# Shaping a minibinder against a Streptomyces IclR-ED protein

An arginine juts from a strand of the target, an IclR-ED domain-containing protein from Streptomyces, offering a positive charge beside a stretch of leucines and valines. A minibinder of 91 residues was modelled against this surface. All the structures and outcomes here are computed predictions, with no experiment behind them.

Target sequence: MSLKRHVRTRVTVVRAGDTTTLVSLEGWYGGVLLAPVDTRIVVAAVGMSRHCLPDTQLWVMARHTARAAEDLDLRGWEPCSLPRAA

Starting binder: MKKEEKIKLAEEVYKFLQEIVENYNVEELKEILETYKKLMFGFDELYDKGLKTKKLMKVQSAFQKFMIKVVKGKKELSIKEYEEALKELKQ

Predicted complex (target, then binder):
Amino acid sequence: MSLKRHVRTRVTVVRAGDTTTLVSLEGWYGGVLLAPVDTRIVVAAVGMSRHCLPDTQLWVMARHTARAAEDLDLRGWEPCSLPRAA
Amino acid sequence: MKKEEKIKLAEEVYKFLQEIVENYNVEELKEILETYKKLMFGFDELYDKGLKTKKLMKVQSAFQKFMIKVVKGKKELSIKEYEEALKELKQ
């Protein structure tokens, strides 16, 4: 009956700061809330400078039942495998 | 001063939360979410200036917890947790 399962979740980078990056998570409150994430984690996962991060998408494992951003327990960051033409 | 910048943002958030509580039955959620986004960007800007402190992160967390309840459609909203975090920031 526990609902703490992680689900593979598409995230979009909304704003990439020097230290903290704000991402939206598809399916977590309709994607309308922003989760703060360490910018170094996102840069390492995508392999691009933080200046190129806005609007990029990644996959992450997230707990969608989280009632606070810190409870999302984001892990397993991966770049999306389907880039589009610039 | 840099302390004044943190307090200025936290007070803007406080005013926003008070407006939501006072006008809870009037919903333009889209407009509320746009303001939420701008304020979250404000925290990021302060963090870029080297102002990412435990007290400021606690203020951001309290703000987020309140906004999650707003998005869930909770009828009873309390800003007490935010007020406590703000008080600590001002110390």
């Amino acid at each position: 009956m526990s609902l703490k399962r992680h689900v593979r979740t598409r995230v979009t980078v909304v704003r990439a700061g020097d230290t903290t990056t704000l991402v939206s998570l598809e399916g977590w409150y309709g994607g309308v809330l922003l989760a703060p994430v360490d910018t170094r984690i996102v840069v390492a996962a995508v392999g691009m400078s933080r200046h190129c991060l806005p609007d990029t998408q990644l996959w992450v494992m997230a707990r969608h039942t989280a009632r606070a951003a810190e409870d999302l327990d984001l892990r397993g960051w991966e770049p999306c495998s389907l880039p589009r033409a610039a | 001063m840099k302390k004044e910048e943190k307090i200025k943002l936290a007070e803007e958030v406080y005013k926003f939360l008070q407006e939501i509580v006072e006008n809870y039955n009037v919903e333009e959620l889209k407009e509320i979410l746009e303001t939420y986004k701008k304020l979250m960007f404000g925290f990021d800007e302060l963090y870029d200036k080297g102002l990412k402190t435990k007290k400021l992160m606690k203020v951001q967390s309290a703000f987020q917890k309140f906004m999650i309840k707003v998005v869930k459609g909770k009828k009873e909203l309390s800003i007490k947790e935010y007020e406590e975090a703000l008080k600590e920031l001002k110390q």

At the start, the binder's helix 2 lay across the target's Arg15, Leu22 and Leu34, while helix 3 met Tyr29, Leu33 and the stretch from Arg67 to Glu70. Each step applied its swaps to the best design so far.

## Step 1: L51M + Q64N + I68V

With L51M + Q64N + I68V, the modelled interface improved, and the swaps were kept. On helix 3, Asn64 preserved glutamine's hydrogen bond to the target's Leu34 backbone. Val68 held on to the target's Tyr29, Leu33 and Arg67 but gave up Trp28 and Ala68. Loop position 51 had no lasting contact either way. Shorter side chains may fit more comfortably here, though no swap was isolated.

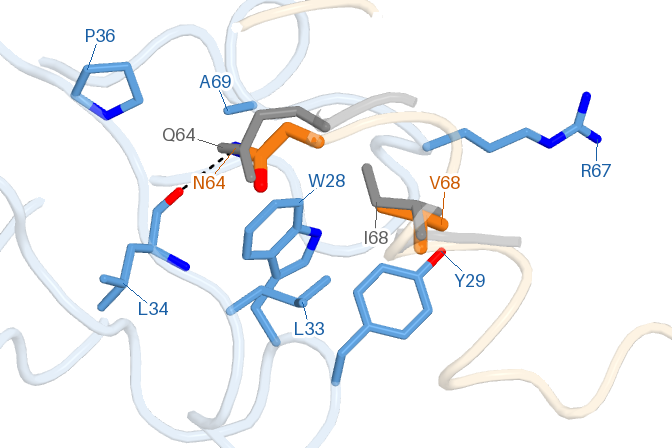
I68V and Q64N near the target's Tyr29, Leu33 and Leu34, with old side chains gray, new ones orange and target residues blue. Only one of the repeated predictions is pictured each time, with dashes for its possible hydrogen bonds; the text counts only contacts that most of the models share.

## Step 2: L33F + N64H + K72A

L33F + N64H + K72A came out behind in the prediction. His64 reached the target's Trp28, Leu33, Ala68 and Ala69, trading the Leu34 backbone hydrogen bond for one to Ala69. Phe33 still met the target's Val32, while Ala72 only grazed Tyr29. The new contacts may not have made up for those lost.

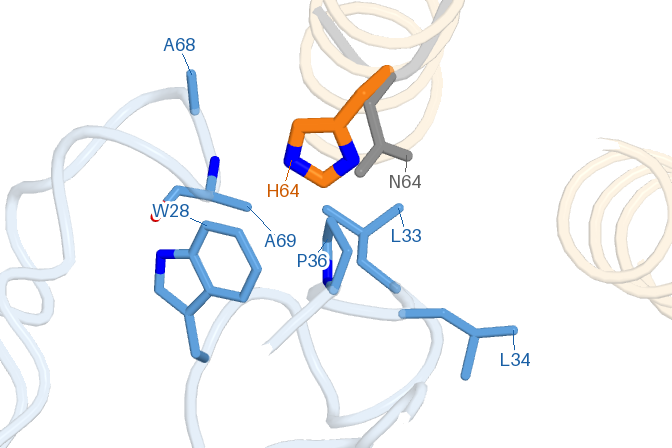
N64H among the target's Trp28, Leu34 and Ala69.

## Step 3: Q18E + E19D + K65R

The calculation favored Q18E + E19D + K65R, which became the best design so far. Like lysine, Arg65 rested against the target's Ala68, but it added salt bridges to Glu70 and Asp71. Arginine's broad charged tip suits neighbouring acids. That is the likeliest explanation, since the two helix 1 swaps made no steady contact.

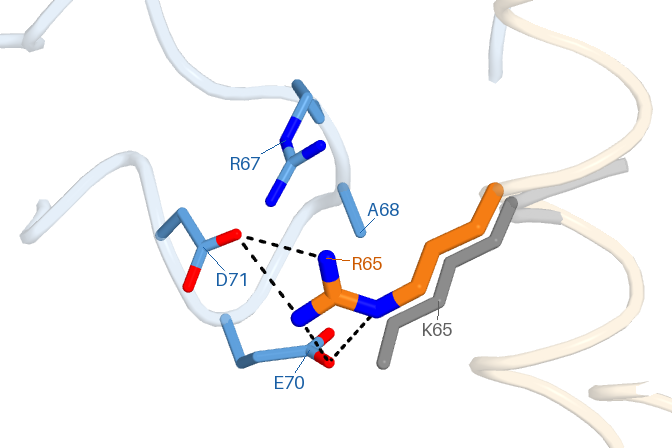
K65R beside the target's Ala68, Glu70 and Asp71.

## Step 4: L33R + F41M + Y47A

L33R + F41M + Y47A gave a far poorer predicted binder. On helix 2, Phe41 had covered the target's Val14, Arg15 and Leu22, whereas methionine reached only Arg15. Ala47 hardly met Thr20, where tyrosine had rested, and Arg33 put a charge beside the target's greasy Val32. Lost hydrophobic cover probably hurt.

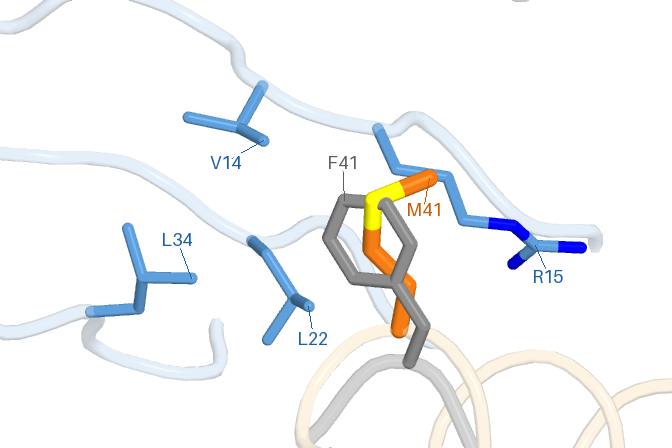
F41M facing the target's Val14, Arg15 and Leu22.

## Step 5: Y36E + D44W + D48N

The modelled interface deteriorated sharply with Y36E + D44W + D48N, and the binder could not be placed reliably. Asp44 and Asp48 had both formed salt bridges with the target's Arg15, which neutral replacements cannot do. Tyr36 had lain against the target's Leu33 and Leu34, an unpromising home for glutamate.

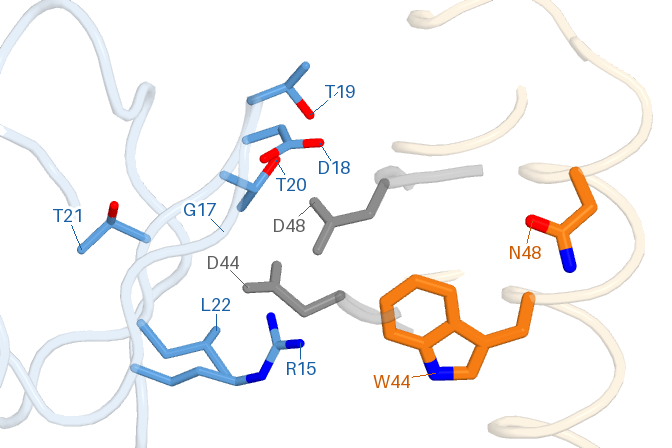
D44W and D48N, overlaid on the earlier pose, near the target's Arg15, Asp18 and Thr20.

## Step 6: K15P + K52A + K72A

K15P + K52A + K72A was strongly disfavored by the calculation, leaving no trustworthy complex. Alanine cannot make the hydrogen bond from the binder's loop residue Lys52 to the target's Thr20, and Lys72 had leaned on Tyr29. The binder's Lys15 had no steady contact, but proline there could disrupt helix 1.

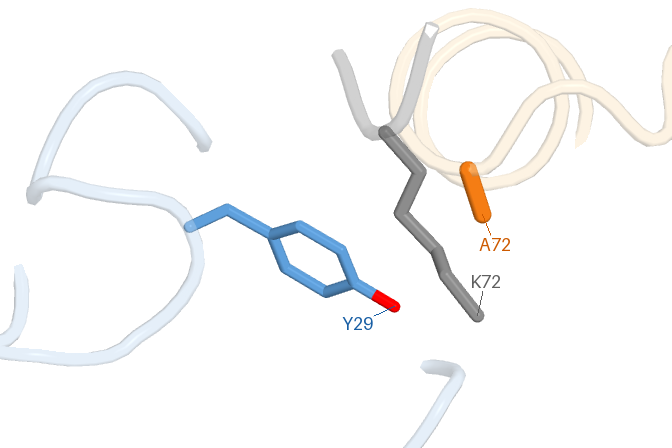
K72A next to the target's Tyr29.

## Step 7: L33R + K37Q + Q60A

The design with L33R + K37Q + Q60A was expected to be a weaker binder. Positions 37 and 60 only skimmed the target to begin with. Arg33 kept leucine's contact with the target's Val32, but a charged group probably suits that spot less well.

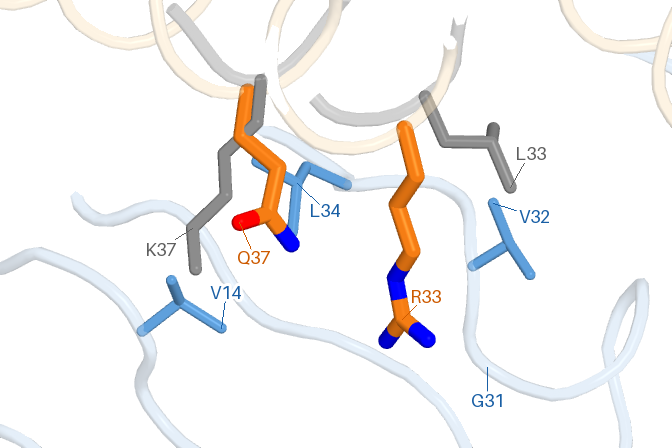
L33R and K37Q near the target's Val32 and Leu34.

## Step 8: E45T + R65K + M67Y

E45T + R65K + M67Y fell far behind in the prediction, with no dependable binding position. The swaps removed the arginine that paired with the target's Glu70 and Asp71, and changed residues that just brushed its Arg15 and Leu33. Earlier designs docked with Lys65, so the bulky Tyr67 or the helix-weakening Thr45 may have contributed.

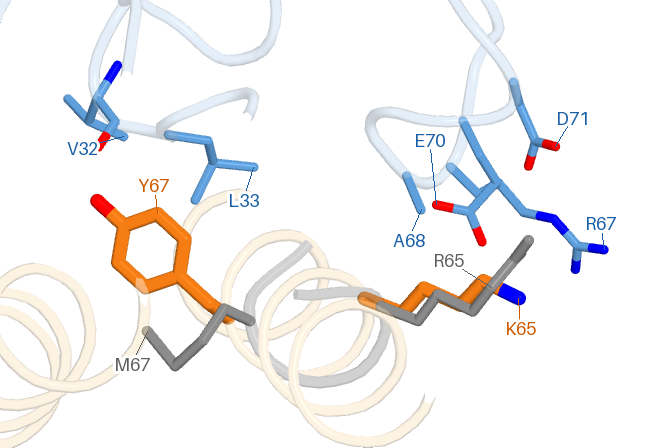
R65K and M67Y, overlaid on the earlier pose, near the target's Leu33, Glu70 and Asp71.

## Step 9: R65K + V68I + E76N

R65K + V68I + E76N made a poorer predicted binder. Lys65 still touched the target's Ala68 but lost the salt bridges, supporting the reading of step 3. Ile68 regained the target's Trp28 and let go of Arg67, while loop position 76 stayed clear of the interface.

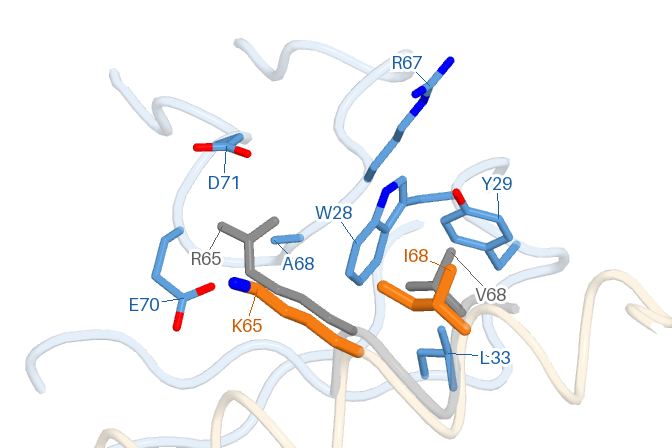
V68I and R65K near the target's Trp28, Tyr29, Glu70 and Asp71.

## Step 10: Y36I + S61N + V71W

The calculation heavily disfavored Y36I + S61N + V71W, and the docking became uncertain. Val71 had nestled among the target's Tyr29, Val32 and Leu33, where tryptophan may be too big. Isoleucine cannot supply Tyr36's hydrogen bond to the Leu34 backbone, and Ser61's bond to Glu70 was also at risk.

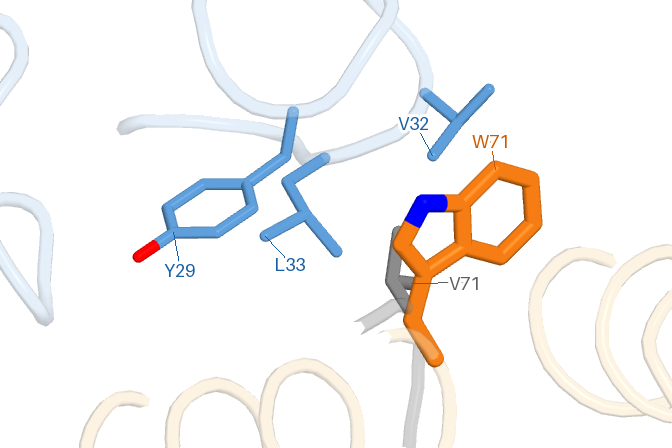
V71W, overlaid on the earlier pose, among the target's Tyr29, Val32 and Leu33.

## Step 11: Y36F + D48E + Q60I

Y36F + D48E + Q60I was expected to be a much weaker binder, with no reliable placement. Phenylalanine lacks the hydroxyl that tied Tyr36 to the target's backbone. Asp48 had bonded to the target's Asp18 backbone close to that residue's negative charge, an arrangement a longer acid might upset. Gln60 had been marginal.

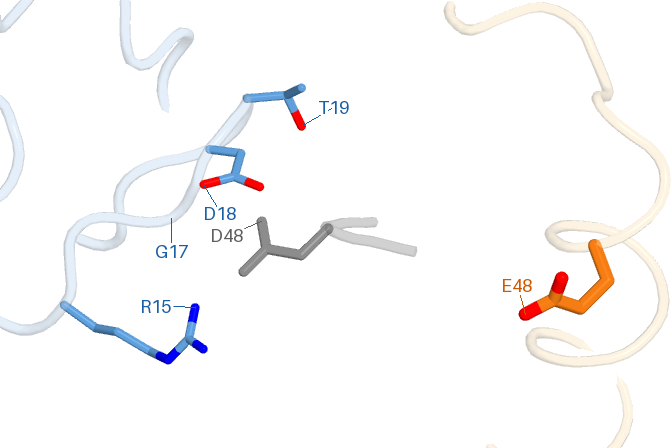
D48E, overlaid on the earlier pose, beside the target's Arg15 and Asp18.

## Step 12: D48L + N64F + V68L

With D48L + N64F + V68L, the modelled interface deteriorated severely and its geometry was left in doubt. Hydrophobic replacements cannot reproduce Asp48's links to the target's Arg15 and Asp18, or Asn64's to Leu34. Leu68 may also have crowded the target's Tyr29.

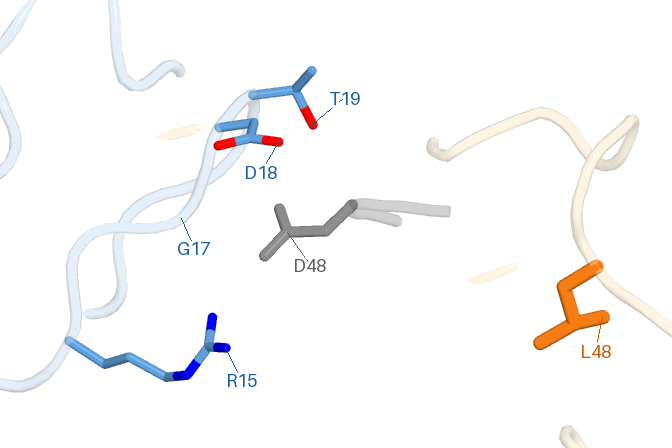
D48L, overlaid on the earlier pose, near the target's Arg15, Gly17 and Asp18.

## Step 13: Y36L + Q60N + R65Y

Y36L + Q60N + R65Y came out far behind in the prediction, without a credible complex. Leu36 cannot hydrogen-bond to the target's Leu34, and Tyr65 has no charge for Glu70 and Asp71. Those losses seem likelier causes than shortening the peripheral Gln60.

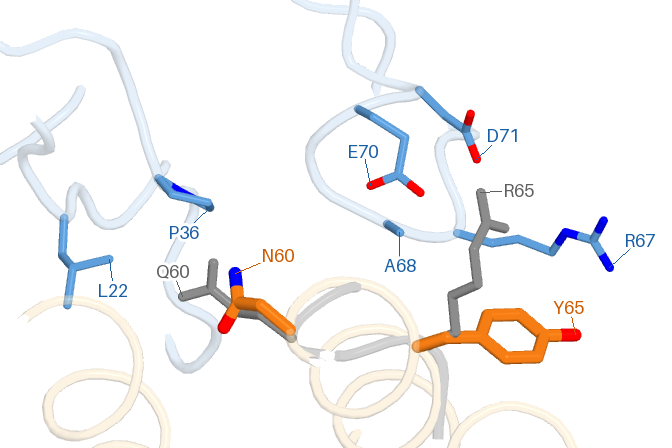
R65Y and Q60N, overlaid on the earlier pose, near the target's Pro36, Glu70 and Asp71.

## Step 14: Y36W + D44Q + S61P

A much poorer predicted binder resulted from Y36W + D44Q + S61P, and its position could not be trusted. Gln44 lacks the charge that paired with the target's Arg15, and tryptophan reshapes the contact with Leu34. Proline cannot make Ser61's bond to Glu70 and may distort helix 3.

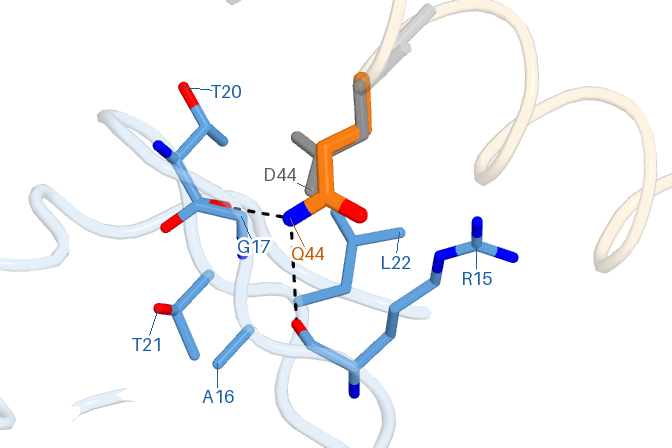
D44Q near the target's Arg15, Thr20 and Leu22.

## Step 15: M40F + K52Y + S61V

M40F + K52Y + S61V was strongly disfavored by the calculation, which found no convincing fit. Flexible Met40 had settled against the target's Leu22 and Leu34, where a rigid ring may not fit. The other swaps replaced the hydrogen-bond partners of Thr20 and Glu70.

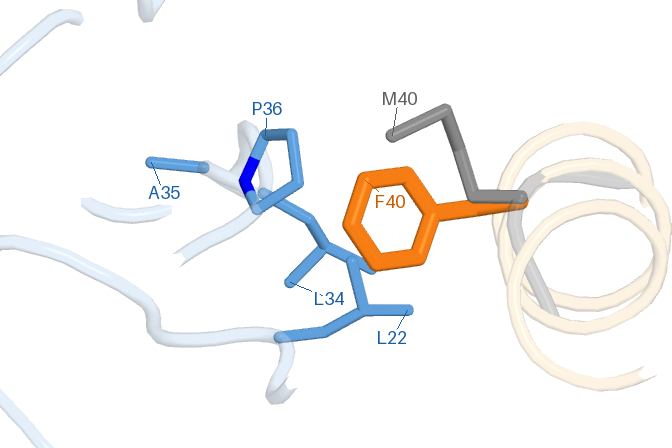
M40F, overlaid on the earlier pose, facing the target's Leu22 and Leu34.

## Step 16: L33I + F41Q + Y47R

The modelled interface deteriorated greatly under L33I + F41Q + Y47R, with no secure docking. As in step 4, helix 2 lost the rings covering the target's Val14, Leu22 and Thr20, this time to polar side chains. Ile33, facing the target's Val32, was chemically the milder swap.

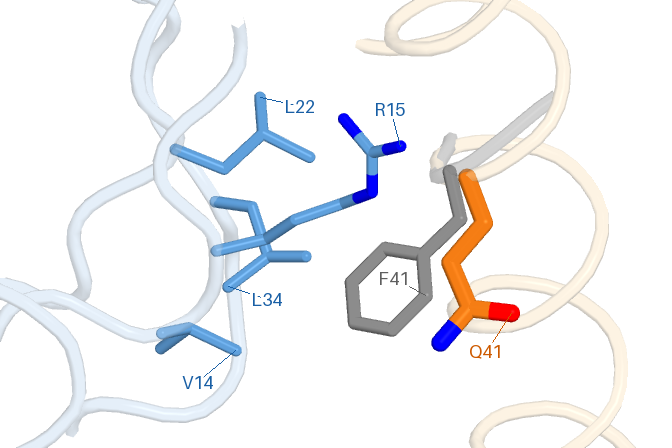
F41Q, overlaid on the earlier pose, by the target's Val14, Arg15 and Leu22.

## Step 17: N25K + K72A + E83D

N25K + K72A + E83D came out ahead in the prediction and was kept. Ala72 still touched the target's Tyr29, while loop position 25 and helix 4 position 83 made no steady contact. The contacts leave the gain unexplained, but suggest that K72A's companions drove the setbacks in steps 2 and 6.

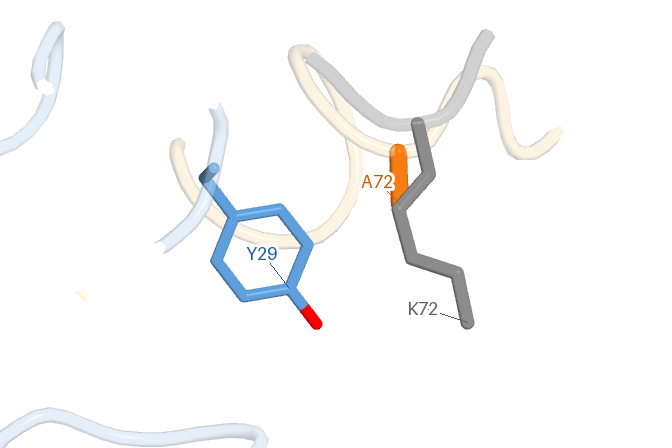
K72A beside the target's Tyr29.

## What this target wants

The best design overall came from step 17 and carried the swaps of steps 1, 3 and 17. It had a confident modelled interface and was expected to be a far stronger binder than the starting design.

Final binder: MKKEEKIKLAEEVYKFLEDIVENYKVEELKEILETYKKLMFGFDELYDKGMKTKKLMKVQSAFNRFMVKVVAGKKELSIKEYDEALKELKQ

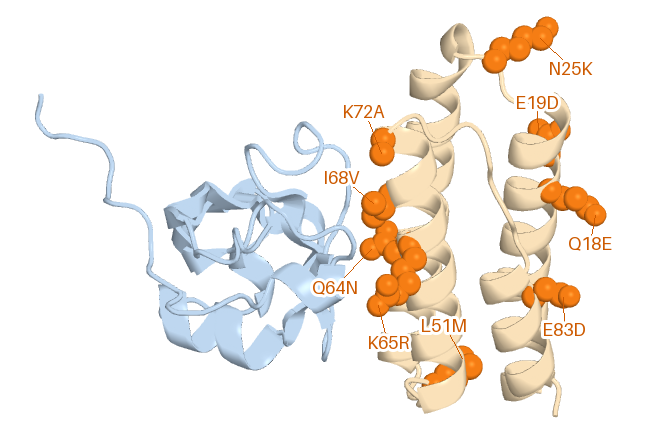
The whole final complex, with the target pale blue, the binder pale orange and side chains changed from the start as orange spheres.

Swaps always came in groups, so lessons about single positions are inferences. On the binder's helix 2, the predictions favor Leu33, Met40, Phe41 and Tyr47 as hydrophobic cover, with Asp44 and Asp48 facing the target's Arg15. Tyr36 supplies both a ring and a hydrogen bond to the target's Leu34 backbone, and every design that replaced it fared far worse.

On helix 3, they favor small polar side chains at 61 and 64, arginine at 65 for the acidic patch around the target's Glu70, and compact valines at 68 and 71. Alanine suffices at 72, while the loop's Lys52 provides a hydrogen bond to the target's Thr20.

The predictions argue against neutralizing the binder's charged anchors, removing its aromatic rings, adding bulk at snug positions, setting a charge against the target's Val32, or putting proline in a helix.